# Nanobody variants against a ClpX-type ZB domain-containing protein

The target was a ClpX-type ZB domain-containing protein from a Phycisphaerae bacterium, possibly a single domain of it.

Target sequence: MHRPGSDPQDMQPTDFLCDFCERPWSERTPFIEGHHGSCICGDCLSLAIVERRGGGTASSGSCTMCLEHREDLRWRSPRRDASICDRCIDQATTVFGKDRSIDWSPPAA

Starting nanobody, numbered sequentially rather than by an antibody scheme: DVQLQESGGGLVQAGGSLRLSCAASGSTSSIYMRGWWRQAPGKEREFVARISNKGKTRLADSVKGRFTISIDSAENTLALQMNRLKPEDTAVYYCFAWALRDYWGQGTQVTVSS

Modelled complex:
Amino acid sequence: MHRPGSDPQDMQPTDFLCDFCERPWSERTPFIEGHHGSCICGDCLSLAIVERRGGGTASSGSCTMCLEHREDLRWRSPRRDASICDRCIDQATTVFGKDRSIDWSPPAA
Amino acid sequence: DVQLQESGGGLVQAGGSLRLSCAASGSTSSIYMRGWWRQAPGKEREFVARISNKGKTRLADSVKGRFTISIDSAENTLALQMNRLKPEDTAVYYCFAWALRDYWGQGTQVTVSS
Repeated sequence: MHRPGSDPQDMQPTDFLCDFCERPWSERTPFIEGHHGSCICGDCLSLAIVERRGGGTASSGSCTMCLEHREDLRWRSPRRDASICDRCIDQATTVFGKDRSIDWSPPAA
Repeated sequence: DVQLQESGGGLVQAGGSLRLSCAASGSTSSIYMRGWWRQAPGKEREFVARISNKGKTRLADSVKGRFTISIDSAENTLALQMNRLKPEDTAVYYCFAWALRDYWGQGTQVTVSS
């Protein structure tokens, strides 16, 4: 999501916020972009992976990243009204894993 | 994924002009900002100019009035027009793009002789 008060004619990197924790983008906080400008940071993705292993939450709306309504398990942010489905977790993990310039690894099993 | 390739560097006399180009390929529709940074020997990389995907520009104070940044969306090419070059403009010039992460070109050498 975009920071309130950002200039849509001159968006800066720090005007992009994680939809799950509201932290702005930084070189140490890599993001994955979803539909309609949605973003998940590496820290929130790590938390989603860990908490998914303990069982997710039954779907009660659309996935924040892909906007699809499915009867699937989701990870819900403890900080915002945002959720991410298993498919988006897997896609984001793959994207971060392919990027050699990003210092992120999935949490150990 | 975005790939950047600079061209147009070279040797020029002080007071002269050069035009740098940067061709972008890959997922270029996701780019929010493009720009130029430069690095002289023994110095830190420094900002030169940027342009947003809406066409808004910013230049470093040291190059205002001499340099112009532009983008040719039809050819997906970023340009830096450098006029009234000075010896202190000598550096490796790097193309930069931002699309939720940093992408850098390999750099092109600009040398301005007295």

All structures and binding effects described here were computed, not measured.

## Lysine 54 to leucine

With lysine 54 changed to leucine, the binder was predicted to hold the target far less firmly. Lys54, in CDR2, had rested against the target's Gln9, but the variant could not be placed on the target with confidence. A purely hydrophobic side chain may have been a poor neighbour for that polar residue.

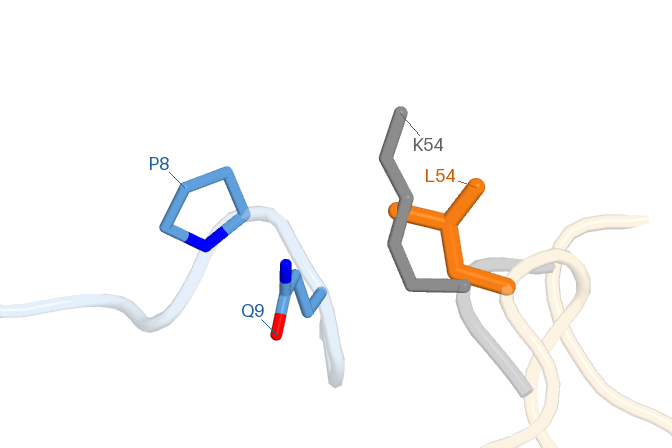
Lysine 54 to leucine near the target's Pro8 and Gln9, with the old side chain in gray, the new one in orange and target residues in blue. The close-ups each come from a single predicted structure, whose polar contacts are dashed; the discussion ignores those that don't recur across predictions.

## Lysine 56 to histidine

Applied to the starting binder, lysine 56 to histidine was predicted to be highly detrimental to binding. Lys56, in CDR2, had formed a salt bridge with the target's Asp7 and lain against Asp10. No reliable binding geometry emerged with histidine, which is shorter and mostly uncharged, and so probably could not sustain the bridge.

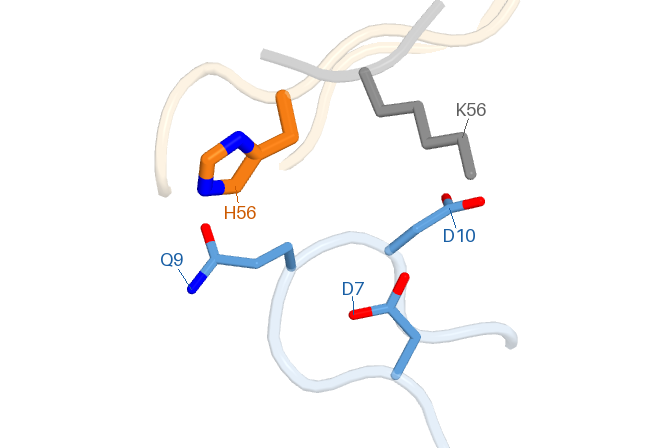
Lysine 56 to histidine beside the target's Asp7, Gln9 and Asp10.

## Lysine 54 to asparagine

The binder with lysine 54 changed to asparagine was expected to bind much less avidly than the running best. As with leucine, the model found no trustworthy arrangement of the complex. Polarity alone evidently did not replace lysine beside the target's Gln9, and that modest contact did not explain so large a loss.

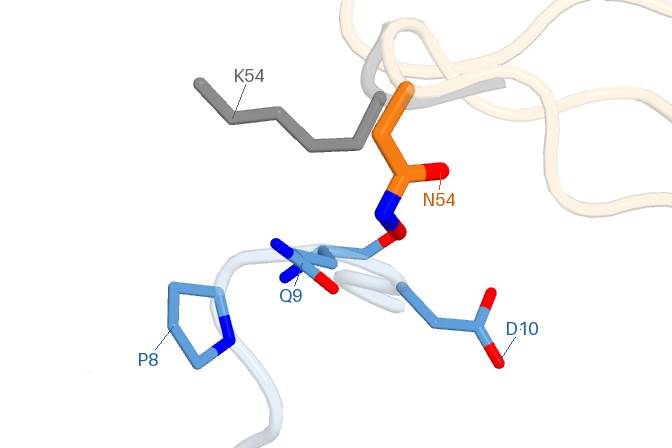
Lysine 54 to asparagine near the target's Pro8, Gln9 and Asp10.

## Arginine 50 to histidine and lysine 56 to arginine

With arginine 50 changed to histidine and lysine 56 to arginine, predicted binding went down sharply. These CDR2 residues had made salt bridges to the target, Arg50 with Asp10 and Lys56 with Asp7, and the variant's placement was uncertain. Histidine would largely remove the charge at 50, while arginine would keep it at 56 in a bulkier form. Either substitution could have caused the loss.

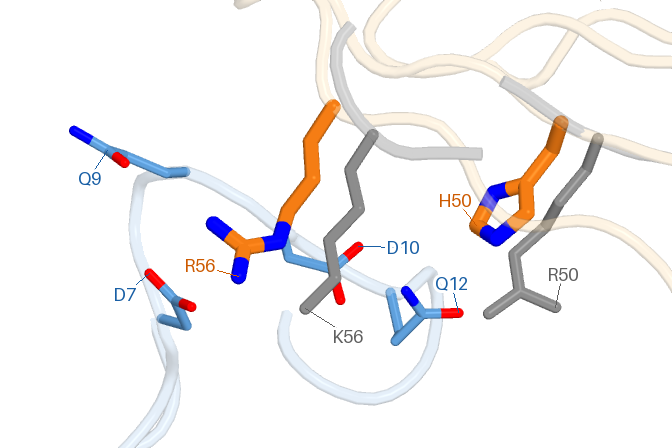
Arginine 50 to histidine and lysine 56 to arginine, with the target's Asp7, Gln9, Asp10 and Gln12.

## Serine 52 to arginine

With serine 52 changed to arginine, the modelled binder held the target much more loosely. Ser52, in CDR2, had hydrogen-bonded to the backbone of the target's Gln9, whereas the variant had no well-defined position on the target. Arginine was probably too large for a site so close to the target's main chain, despite the acidic residues nearby.

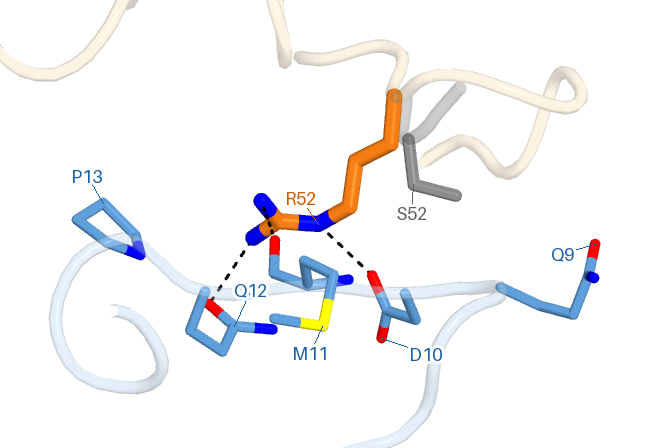
Serine 52 to arginine beside the target's Gln9 through Pro13.

## Arginine 101 to tyrosine

Arginine 101 to tyrosine was predicted to be severely detrimental to binding. Arg101, in CDR3, had lain against the target's Asp99 and Ser101, forming a salt bridge with the former and a hydrogen bond with the latter. The variant yielded no dependable complex. Tyrosine offers bulk and a hydroxyl group but no positive charge, which suggested that the pairing with Asp99 mattered.

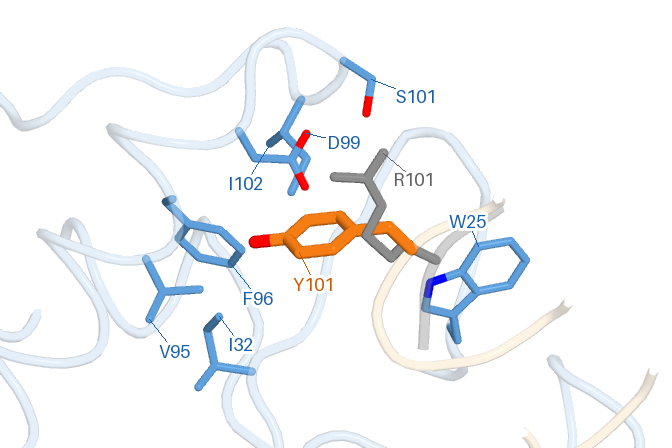
Arginine 101 to tyrosine, laid onto the earlier design's pose, with target residues including Trp25, Asp99, Ser101 and Ile102.

## Leucine 100 to serine

The binder with leucine 100 changed to serine was expected to bind far less avidly than the running best. Leu100, in CDR3, had packed against the target's Phe16 and Glu33, while its backbone hydrogen-bonded to Trp25. With serine, the model could not settle on a binding mode. A small polar side chain would probably leave the nonpolar surface around Phe16 uncovered.

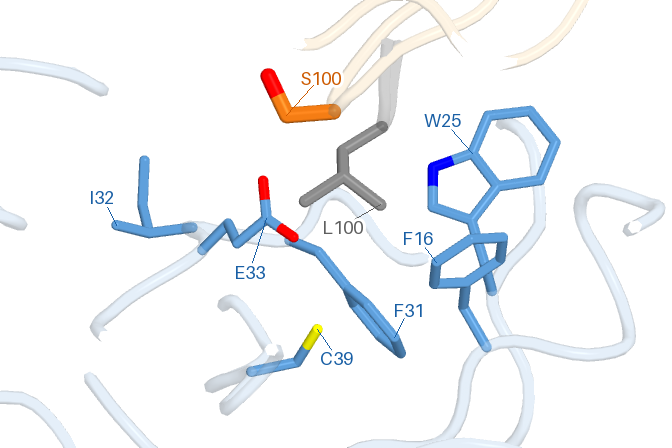
Leucine 100 to serine, laid onto the earlier design's pose, with target residues including Phe16, Trp25, Phe31 and Glu33.

## Leucine 100 to phenylalanine

When leucine 100 became phenylalanine, predicted binding went up. Phe100 kept leucine's contacts with the target's Phe16 and Glu33, along with the backbone hydrogen bond to Trp25, and also reached Phe31 and Cys39 on the target's strands. The larger, flat ring appeared to fill this partly aromatic site more completely. This variant became the running best, and Phe100 was carried forward.

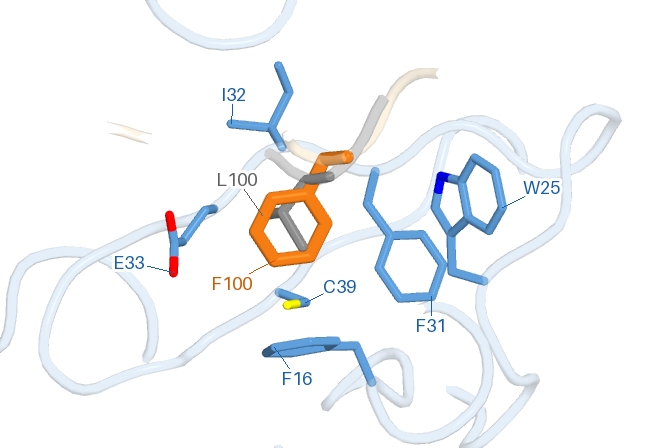
Leucine 100 to phenylalanine among target residues including Phe16, Trp25, Phe31, Glu33 and Cys39.

## Arginine 101 to alanine

With arginine 101 changed to alanine, the binder was computed to hold the target far less firmly. In the running best, Arg101 still formed its salt bridge with the target's Asp99 and now also touched Ile102. The alanine variant could not be positioned reliably. Both a large and a small neutral replacement had now fared badly, pointing to a need for arginine's charge and reach.

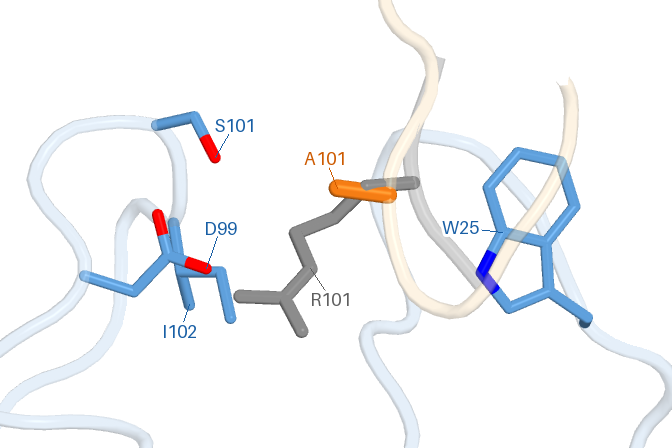
Arginine 101 to alanine, laid onto the earlier design's pose, with the target's Trp25, Asp99, Ser101 and Ile102.

## Methionine 33 to glutamine

Applied to the running best, methionine 33 to glutamine was predicted to be roughly neutral for binding. Met33, in CDR1, had rested on the target's helical Pro13. Gln33 instead hydrogen-bonded to the target's Asp10 and the backbone of Met11, and the binder's Phe100 gained contact with Trp25. The new interactions seemed only to offset the lost nonpolar packing, and Met33 was retained.

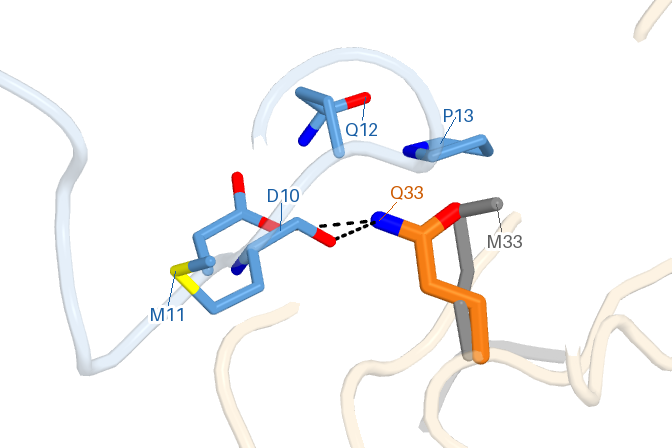
Methionine 33 to glutamine beside the target's Asp10, Met11, Gln12 and Pro13.

## Phenylalanine 100 to isoleucine

The binder with phenylalanine 100 changed to isoleucine was expected to bind much less avidly than the running best. Phe100 had spanned the target's Phe16, Phe31, Glu33 and Cys39, but isoleucine gave no credible model of the complex. Because leucine, its isomer, had supported a defined interface, shape seemed to matter as well as hydrophobicity. Isoleucine branches next to the backbone, which may have fitted poorly here.

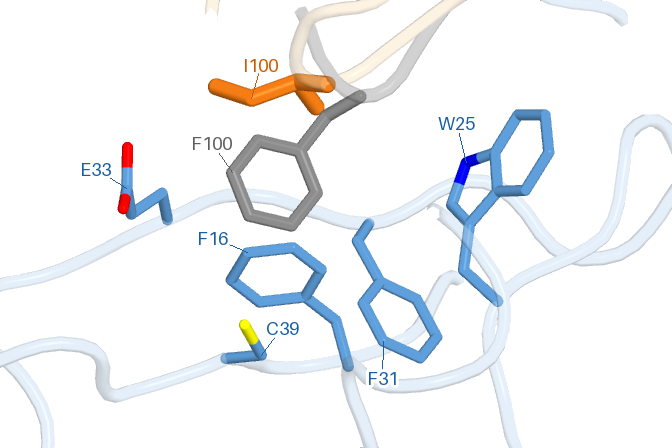
Phenylalanine 100 to isoleucine, laid onto the earlier design's pose, with the target's Phe16, Trp25, Phe31, Glu33 and Cys39.

## Tryptophan 98 to valine and phenylalanine 100 to methionine

With tryptophan 98 changed to valine and phenylalanine 100 to methionine, computed binding fell steeply. Trp98, in CDR3, had covered the target's Pro13, Phe16 and Trp25, while Phe100 met Phe16 and the neighbouring strands. The variant's location on the target was unresolved. Removing both rings probably stripped away much of the hydrophobic core of the interface, though the share of each substitution was unknown.

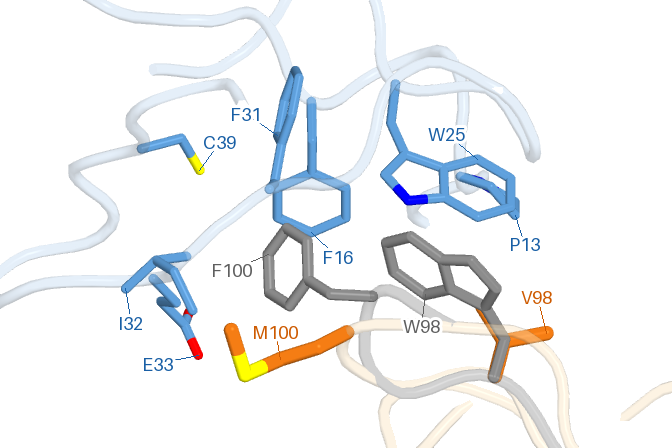
Tryptophan 98 to valine and phenylalanine 100 to methionine, laid onto the earlier design's pose, with target residues including Pro13, Phe16, Trp25 and Phe31.

## Lysine 54 to histidine and aspartate 102 to serine

With lysine 54 changed to histidine and aspartate 102 to serine, the binder was predicted to hold the target more firmly. His54 lay against the target's Gln9, as lysine had. In CDR3, Asp102 had placed a negative charge close to the target's Glu27, whereas Ser102 hydrogen-bonded to it.

Replacing repulsion with a hydrogen bond was a plausible source of the gain, but neither substitution was tested alone. Nor did the contacts reveal why histidine was accepted at 54 when leucine and asparagine had not been. Both substitutions were carried forward in the new running best.

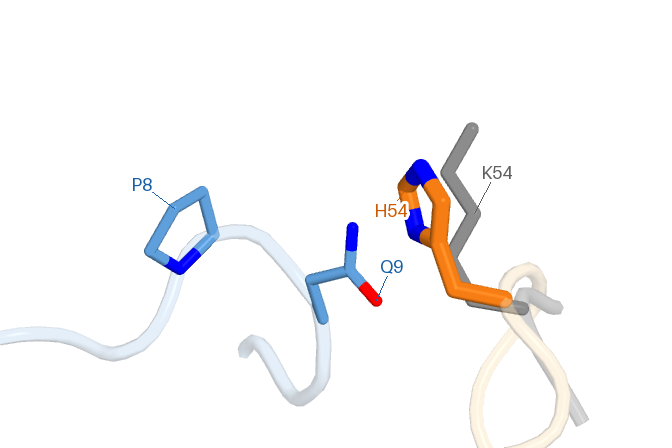
Lysine 54 to histidine near the target's Pro8 and Gln9.

## Phenylalanine 100 to threonine

Applied to this binder, phenylalanine 100 to threonine was predicted to be strongly detrimental to binding. Thr100 preserved the backbone hydrogen bond to the target's Trp25 and still touched Glu33, but lost Phe16, Phe31 and Cys39. The hydrogen bond was apparently not enough without a side chain that filled the nonpolar site.

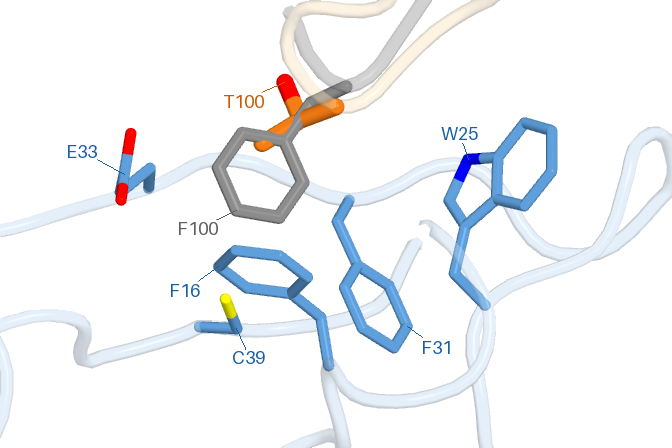
Phenylalanine 100 to threonine with the target's Phe16, Trp25, Phe31, Glu33 and Cys39.

## Arginine 50 to tyrosine

The binder with arginine 50 changed to tyrosine was expected to bind less avidly than the running best. Arg50 had formed a salt bridge with the target's Asp10 and, in this design, leaned on Gln12. Tyr50 hydrogen-bonded to both and packed against Asp10. These neutral interactions seemed to be an incomplete replacement for the charge pair.

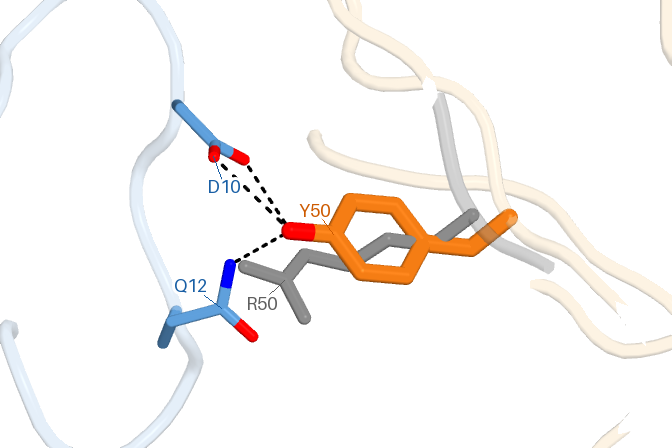
Arginine 50 to tyrosine beside the target's Asp10 and Gln12.

## Phenylalanine 100 to valine and serine 102 to histidine

When phenylalanine 100 became valine and serine 102 became histidine, predicted binding dropped steeply. Val100 kept the backbone hydrogen bond to the target's Trp25 and still touched Phe16, Phe31 and Glu33, but no longer reached Cys39. His102 maintained the hydrogen bond to Glu27 and added packing against Trp25, while the binder's Met33 gained contact with the target's Gln12.

The listed contacts changed too little to explain such a loss. A poor fit by valine would agree with the isoleucine and threonine variants, but histidine's part could not be separated out.

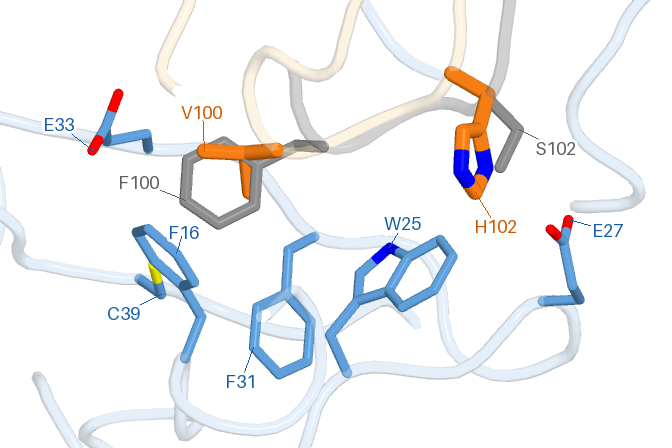
Phenylalanine 100 to valine and serine 102 to histidine, with target residues including Phe16, Trp25, Glu27, Phe31 and Cys39.

## The final design

The best design overall combined leucine 100 to phenylalanine, lysine 54 to histidine and aspartate 102 to serine. It was predicted to bind far better than the starting nanobody, although confidence in its modelled interface was only moderate.

Final sequence: DVQLQESGGGLVQAGGSLRLSCAASGSTSSIYMRGWWRQAPGKEREFVARISNHGKTRLADSVKGRFTISIDSAENTLALQMNRLKPEDTAVYYCFAWAFRSYWGQGTQVTVSS

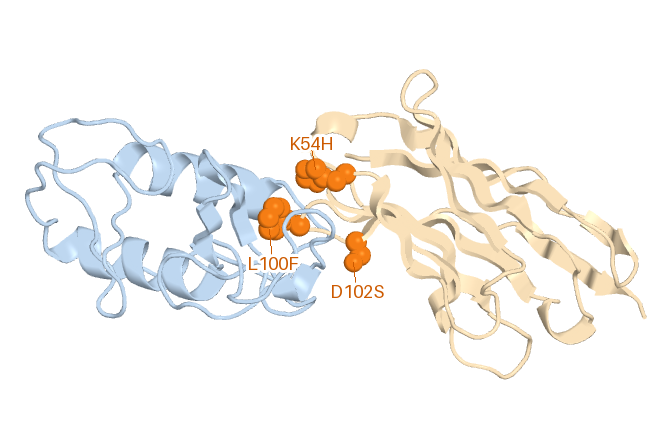
The final complex, with the target in pale blue, the binder in pale orange and the substituted side chains His54, Phe100 and Ser102 as orange spheres.

## What the predictions favored

The predictions favored an aromatic CDR3 core. Binder position 100 did best with phenylalanine, which reached the target's Phe16, Phe31, Glu33 and Cys39. Leucine was a lesser option, and variants with small polar or beta-branched residues there fared badly. The binder's Trp98 covered the target's Pro13, Phe16 and Trp25, and its Tyr32 contacted Phe16 and hydrogen-bonded to Glu33, though neither was varied alone.

Around that core, the predictions favored long, positively charged side chains opposite the target's aspartates: Arg50 for Asp10, Lys56 for Asp7 and Arg101 for Asp99. Every variant that gave up one of these charges did worse, even when it gained hydrogen bonds. At binder position 102, facing the target's Glu27, a neutral hydrogen-bond donor appeared preferable to an acid, although serine was only introduced together with His54.

Near the target's Gln9, the predictions favored serine over bulky arginine at binder position 52, and lysine or histidine over leucine or asparagine at 54. Position 33 accepted methionine and glutamine about equally. The main things to avoid were underfilling the aromatic site, removing a salt bridge, crowding the target's backbone and, probably, setting a negative charge against Glu27.